Nanobody substitutions against a transporter associated domain

The site on this target, a transporter associated domain-containing protein from Gammaproteobacteria, poses a mixed chemical problem. A polar strand and an arginine-bearing loop lie beside helices in which glutamates alternate with hydrophobic residues, so a binder must accommodate charges, hydrogen bonds and nonpolar surface together.

Target sequence: EVEPIRQLSRHTYAVSALTDIEKFNAFFATEFTDEEVDTFGGLVMQAFGHLPQRGEQIEFEQMDVKVTSADNRRLIQLRVTVSDEQLERMESRLVEAEEE

Starting nanobody (VHH) sequence: QVQLQESGGGLVQAGGSLRLSCAVSGSIFSINTMDWYRQAPGKQRELVASLVSSGSTEYADSVKGRFTITRDNAKNTVYLQMNSLKPEDTAVYYCHAYNFGLGPGVPPGAYWGQGTQVTVSS

Folding the sequences together gives this model.
């Protein structure tokens, strides 16, 4: 079974469009709301304003999001690129887990 | 507990080479991102090289083409091969490992080594 989030490089991640927003926020240290949409793919479609095709890219809350897989009805997989500042926030939560 | 132990530092003349090693204790080595950082006196600590579990690498611009990060999963060890060393490479080099809890049964975590001194004389 494919993990909904996989690390590709230090700054880039493959993210399933079906990843729920709560899981996305917990992993990427973001605070998107899930009142109107339930999934990251839904957030991305809202940001584009249309169903994007493979290869389309948008800056979304200081992350670069590229469509890596889609069909004519839905997004399937996205590539998310994070900044050094965002990586630091993500890593700081790991340090809290290591307080023992 | 995961522990990181650096070795291979020392004094070397400009133009020379060193290979740093970072031995990782524990069973989660192959799933971590492995980084080398360095810090020179009076400077901020900076990323030198990164190797994620998928095999992707990243290097600081100042070391591209001269330094190579590799890993040996059988020995739970990451290496930094440093060639064509310059005096500005003088620093304490730190091994850093982390993962964000991706994969089945993998706890998230971040770990630092104690550092190893590299001194490049002219």
């Amino acid at each position: 079974e494919v993990e909904p989030i996989r690390q590709l490089s230090r700054h880039t991640y493959a993210v399933s469009a079906l990843t729920d927003i709560e899981k996305f926020n917990a992993f990427f240290a973001t605070e998107f709301t899930d009142e109107e949409v339930d999934t990251f793919g839904g957030l991305v479609m809202q940001a584009f304003g249309h169903l994007p095709q493979r290869g389309e890219q948008i800056e979304f809350e200081q992350m670069d999001v590229k469509v890596t897989s889609a069909d004519n009805r839905r997004l399937i997989q996205l590539r998310v690129t994070v900044s050094d500042e965002q990586l630091e926030r993500m890593e700081s939560r790991l340090v809290e887990a290591e307080e023992e | 507990q995961v522990q990181l132990q650096e070795s291979g530092g020392g004094l070397v003349q400009a133009g020379g080479s060193l290979r740093l090693s970072c031995a990782v204790s524990g069973s989660i080595f192959s799933i971590n991102t492995m980084d080398w950082y360095r810090q020179a006196p009076g400077k901020q600590r900076e990323l030198v090289a990164s190797l994620v579990s998928s095999g992707s690498t990243e290097y600081a611009d100042s070391v591209k083409g001269r330094f190579t990060i590799t890993r040996d999963n059988a020995k739970n060890t990451v290496y930094l091969q440093m060639n064509s060393l310059k005096p500005e490479d003088t620093a304490v080099y730190y091994c850093h490992a982390y993962n964000f809890g991706l994969g089945p049964g993998v706890p998230p975590g971040a770990y630092w080594g104690q550092g190893t001194q590299v001194t490049v004389s002219s």

Every structure and binding outcome here comes from computation rather than experiment. Numbering is sequential along each chain, not by an antibody scheme. Target residues are labelled as such, and all others belong to the binder.

Round 1 tests V52L in CDR2, where valine rests against target Q7, S9 and R10. Predicted affinity falls far below that of the starting design, which remains the running best. No reliable pose emerges, possibly because leucine reaches too far for the space beside the strand.

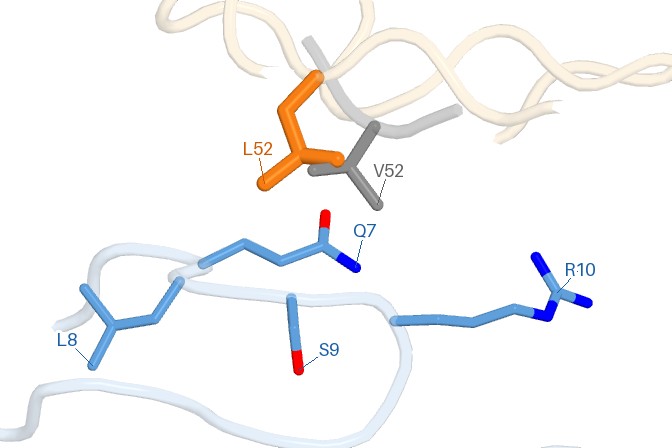
V52L beside target Q7, S9 and R10, with the old side chain gray, the new one orange and target residues blue. Only one of the repeated predictions is pictured each time, with dashes for its possible hydrogen bonds; the text counts only contacts that most of the models share.

Round 2 makes P108W in CDR3, where proline grazes target L94 and E98. Owing to this substitution, the modelled complex weakens. Its geometry is uncertain, but proline's rigidity may help shape the loop.

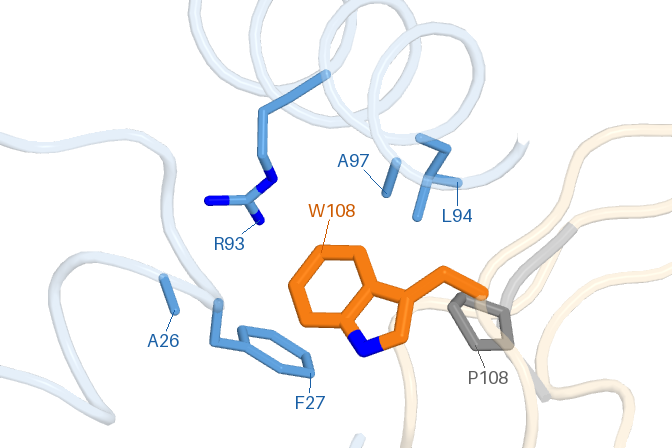
P108W near target F27, L94 and A97.

Round 3 tests S54K at a CDR2 serine that hydrogen bonds to the backbone of target L8. Swapping in lysine is expected to leave a weaker binder. No dependable pose results, and a long lysine probably cannot reproduce that short-range bond.

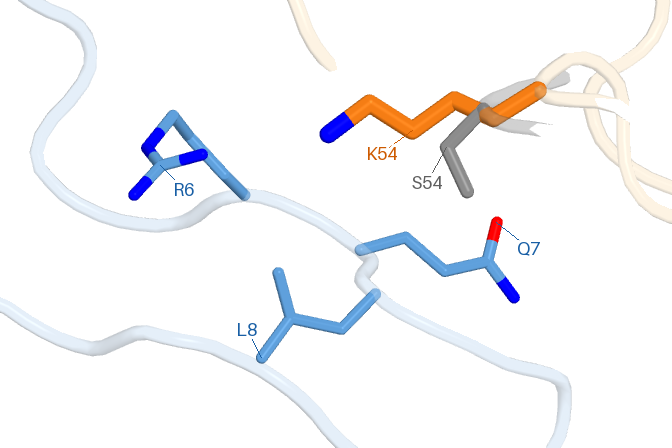
S54K near target R6, Q7 and L8.

Round 4 combines F100L/A110F in CDR3. F100 contacts target Y13, F27, M90, E91 and L94, while A110 meets target L94. The computed verdict is strongly detrimental. The variant cannot be placed reliably, and the effects of its substitutions cannot be separated.

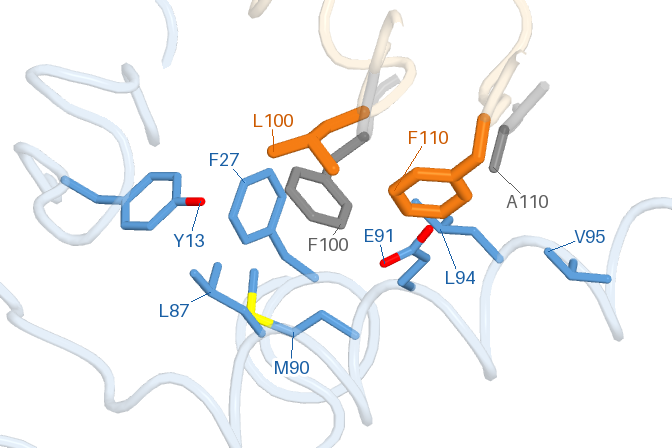
F100L/A110F near target Y13, F27, E91 and L94.

Round 5 makes N99E in CDR3, where asparagine only brushes target L94. Predicted affinity drops sharply against the running best. The pose is unresolved, though added negative charge may be unwelcome near the target's acidic helix.

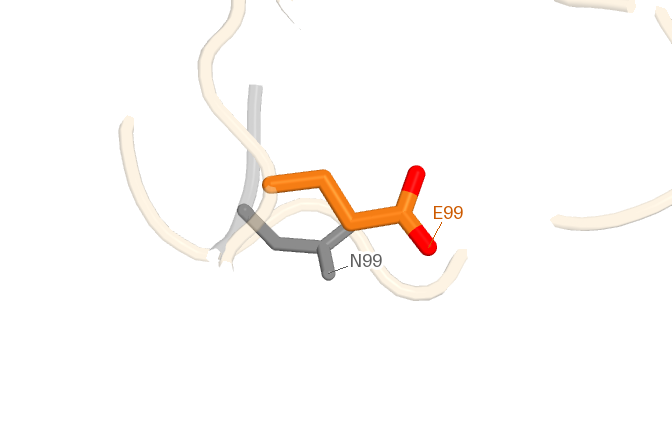
N99E, with no target residue close enough to draw.

Round 6 tests S56Y in CDR2, where serine lies against target S9. With tyrosine, the modelled complex weakens. No clear arrangement emerges, and the ring may be too large for this spot.

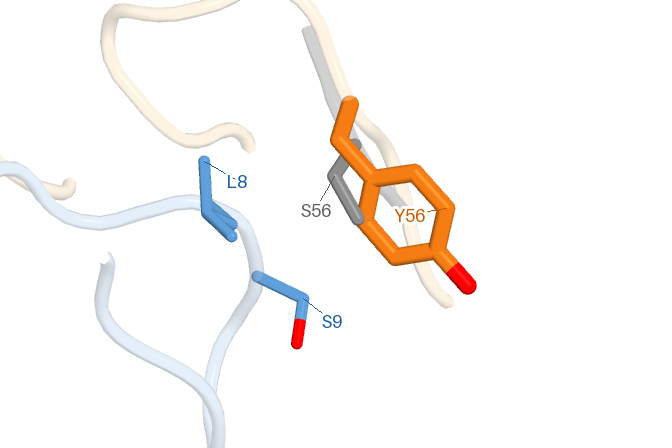
S56Y near target L8 and S9.

Round 7 makes Y98H at a CDR3 tyrosine that leans on target E91 and L94. Histidine is expected to leave a weaker binder. Its placement is uncertain, but the smaller ring plausibly covers less of the helix.

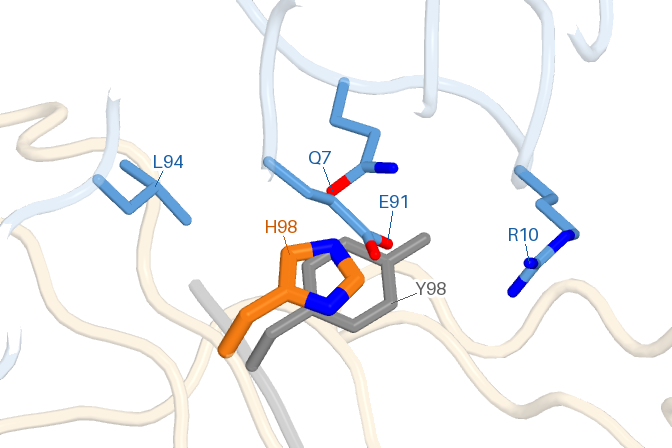
Y98H near target Q7, R10, E91 and L94.

Round 8 tests Y111N in CDR3, where tyrosine lies against and hydrogen bonds to target E98. The computed verdict is detrimental. There is no trustworthy pose, and asparagine may be too short to keep either interaction.

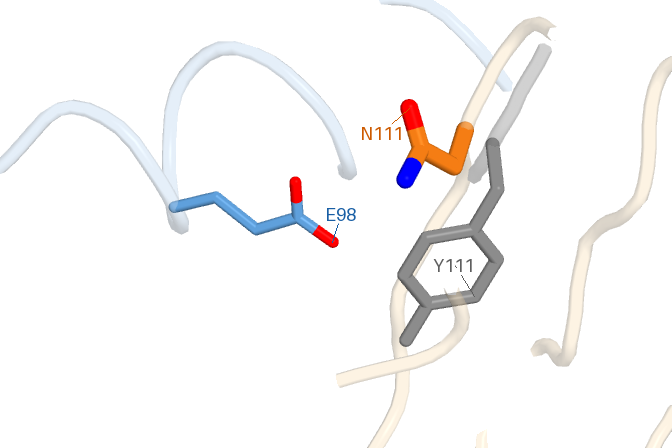
Y111N near target E98.

Round 9 makes T33F in CDR1, where threonine hydrogen bonds to target Q7. Predicted affinity is greatly diminished. The pose is unresolved, perhaps because phenylalanine adds bulk while removing the bonding hydroxyl.

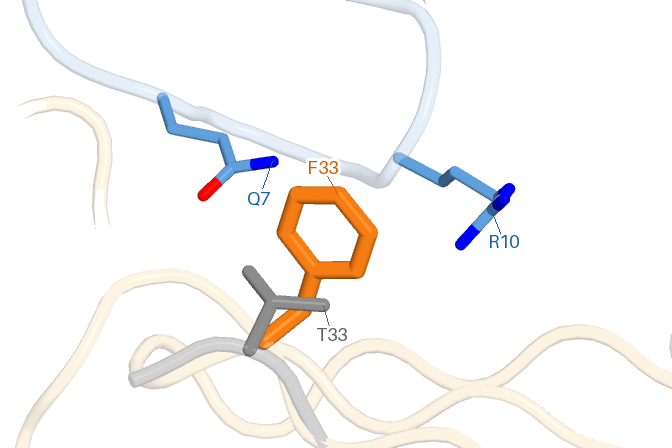
T33F near target Q7 and R10.

Round 10 combines V52I/A110F, replacing the valine beside target Q7, S9 and R10 and the alanine beside target L94. Owing to the pair, the modelled complex weakens greatly. No reliable pose is found. A110F is common to both pairs tried, which casts suspicion on it without isolating it.

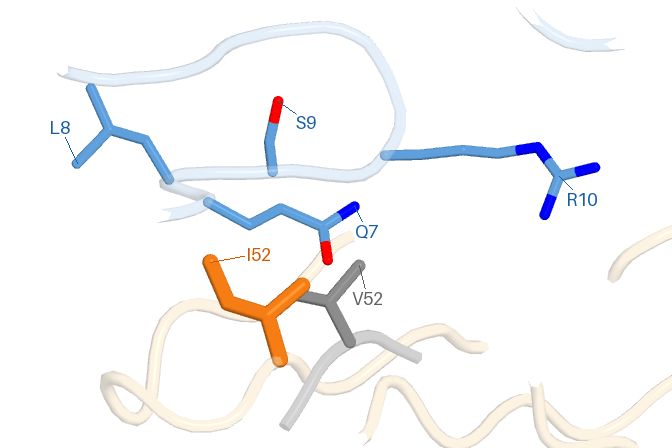
V52I near target Q7, S9 and R10.

Round 11 tests T33N, again at the threonine bonded to target Q7. Swapping in asparagine is expected to give a stronger binder, and this becomes the running best. N33 keeps the hydrogen bond. Its amide may offer better geometry, but the contacts alone do not explain the gain.

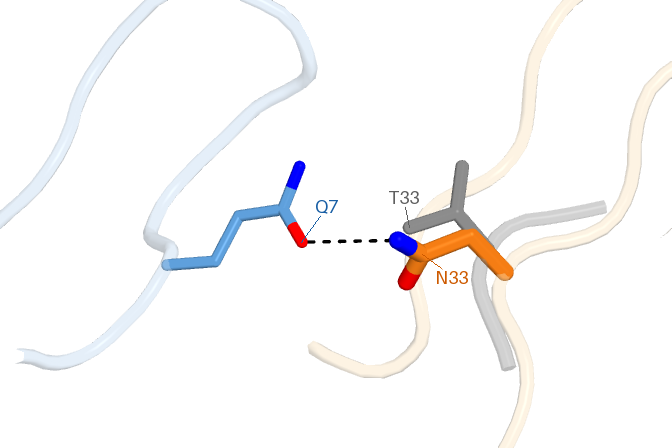
T33N near target Q7.

Round 12 makes N33D, exchanging the amide bonded to target Q7 for a carboxylate. The computed verdict is strongly detrimental, with no dependable pose. Since size hardly changes, the negative charge or the lost hydrogen bond donor is the likely cause.

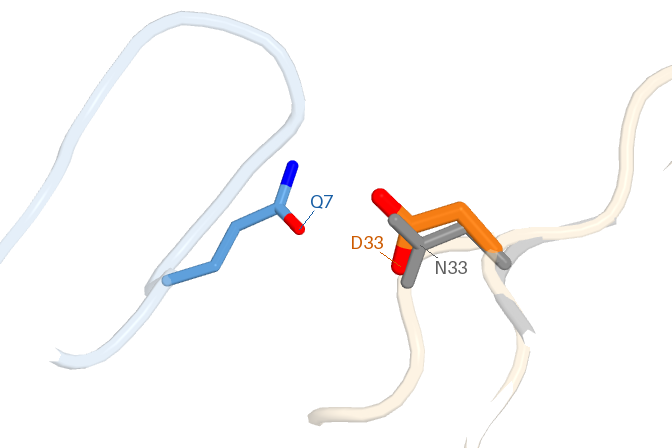
N33D laid onto the earlier design's pose, near target Q7.

Round 13 tests N33Y at the same partner of target Q7. Predicted affinity falls far below the running best. Placement is uncertain, but the parallel with phenylalanine suggests that a large ring fits poorly even when it carries a hydroxyl.

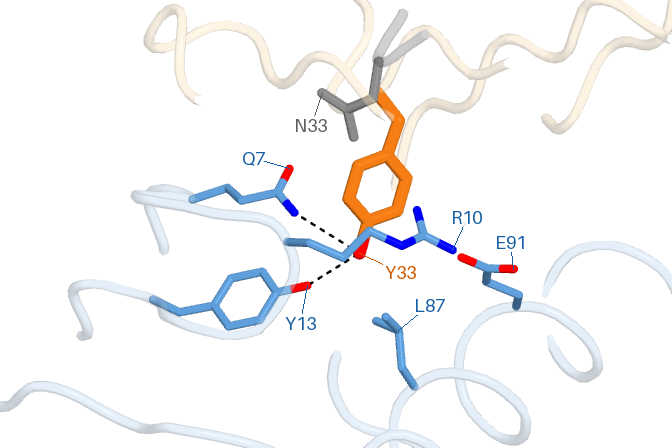
N33Y near target Q7, R10, Y13 and E91.

Round 14 makes N33K, again replacing the amide that meets target Q7. With lysine, the modelled complex weakens greatly and has no clear pose. Both charges and both rings fare badly here, which points to a preference for a small, neutral, polar residue.

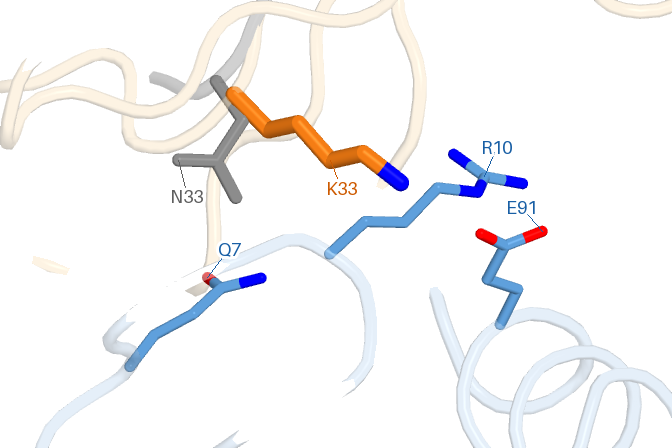
N33K laid onto the earlier design's pose, near target Q7, R10 and E91.

Round 15 tests F100L alone, where phenylalanine now contacts target F27, M90, E91 and L94. Leucine is expected to give a far stronger binder and is carried forward. L100 touches target Q7 and F27. D35 and S50 gain contact with target R10, and E58 gains a hydrogen bond to target S9. Meanwhile L47 leaves target R10, and the bonds from N33 to target Q7 and from S54 to target L8 disappear. The smaller side chain may let the binder reseat itself. The contrast with round 4 could reflect the absence of A110F, the presence of N33, or both.

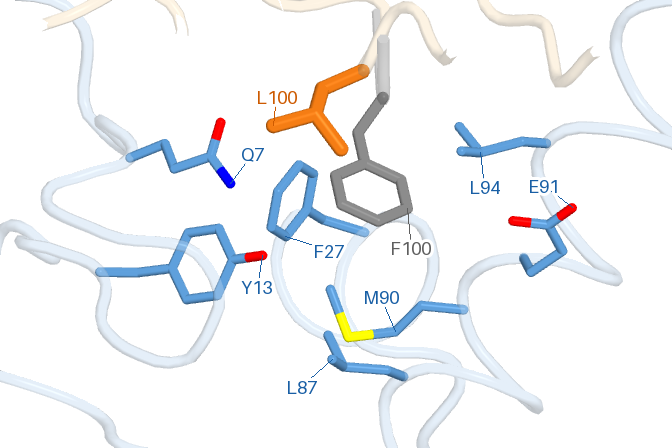
F100L near target Q7, F27, M90 and L94.

Round 16 combines V52I/S56V. V52 contacts target Q7, S9 and R10, while S56 now only skims target L8 and S9. The computed verdict is beneficial, and both join the running best. I52 meets target Q7 and S9, V56 rests on target S9, and A110 replaces P108 against target L94. Compact branched residues may fit the strand more snugly, though neither earns individual credit.

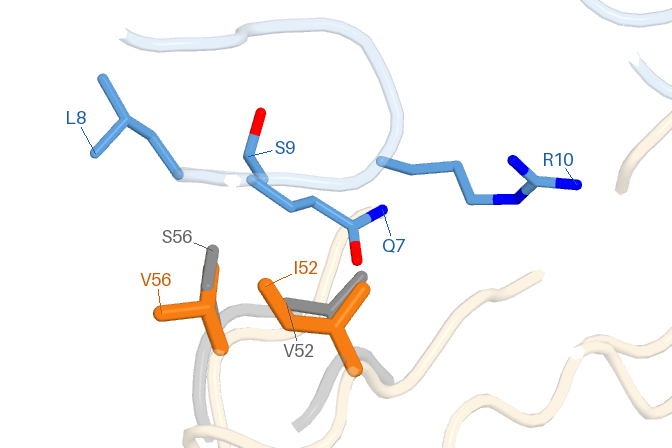
V52I/S56V near target Q7, L8, S9 and R10.

Round 17 makes G109Q in CDR3, where glycine lightly touches target L94 and E98. Predicted affinity drops steeply. The pose is unresolved, and the loop may need glycine's small size or backbone freedom.

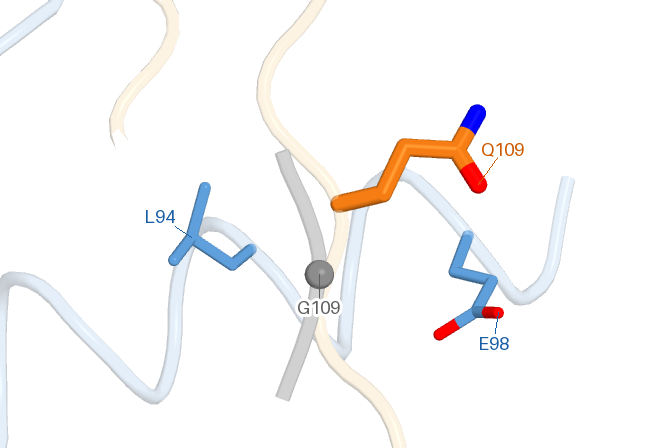
G109Q near target L94 and E98.

Round 18 tests A110F alone, at the alanine resting on target L94. The modelled complex stays about as strong, and the running best is unchanged. F110 reaches target E91, L94 and V95, L100 trades target Q7 for target Y13, and L102 gains target R6. However, H96 loses packing against target E91, as does Y98 against target L94. Gains and losses appear to cancel, so any harm from A110F in the earlier pairs likely depends on context.

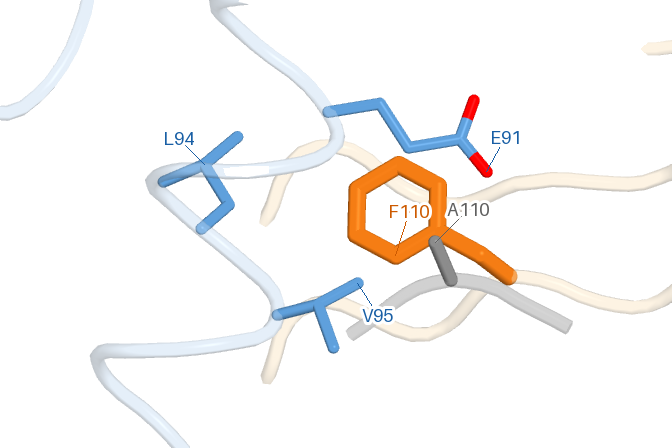
A110F near target E91, L94 and V95.

Round 19 makes P108R, where proline now sits against target A97. Arginine is expected to leave a roughly equal binder and is not kept. R108 contacts target L94 and A97, while in the framework R45 gains a salt bridge to target E88 and W112 settles against target E91. These additions bring no clear gain, perhaps because they only offset the rigidity lost with proline.

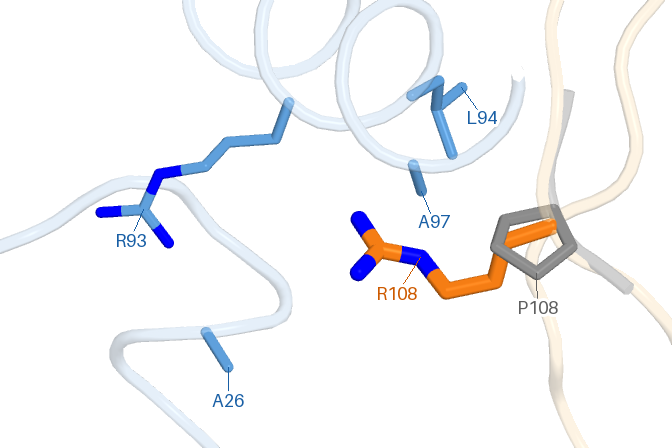
P108R near target R93, L94 and A97.

The best design overall comes from round 16 and carries T33N/V52I/S56V/F100L. It is predicted to bind far better than the start, with a confidently modelled interface.

Final sequence: QVQLQESGGGLVQAGGSLRLSCAVSGSIFSINNMDWYRQAPGKQRELVASLISSGVTEYADSVKGRFTITRDNAKNTVYLQMNSLKPEDTAVYYCHAYNLGLGPGVPPGAYWGQGTQVTVSS

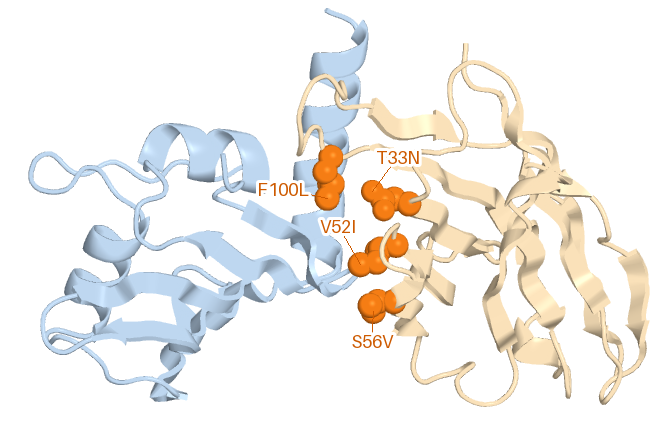
The final complex, with the target pale blue, the binder pale orange and side chains that differ from the start as orange spheres.

Along the target's strand and loop, the predictions favor acidic and compact side chains. D35 forms a salt bridge with target R10, S50 lies alongside, and E58 hydrogen bonds to target S9 and H11. The branched pair I52 and V56 covers target Q7 and S9. Asparagine is the preferred residue among those tried at binder position 33, although its hydrogen bond is absent from the final model.

In CDR3, the predictions favor leucines at 100 and 102 against target F27, and tyrosines at 98 and 111. Y98 bonds to target Q7 and contacts target R10 and L94, while Y111 covers target E98. H96 and framework W112 hydrogen bond to target E91, and G103 makes a backbone bond with target E3.

The predictions disfavor charges or aromatic rings at binder position 33, leucine at 52, lysine at 54, tyrosine at 56, glutamate at 99, tryptophan at 108, glutamine at 109, and smaller polar replacements for Y98 and Y111. Overall they favor modest adjustments of fit over added bulk, even where a larger residue reaches more of the target.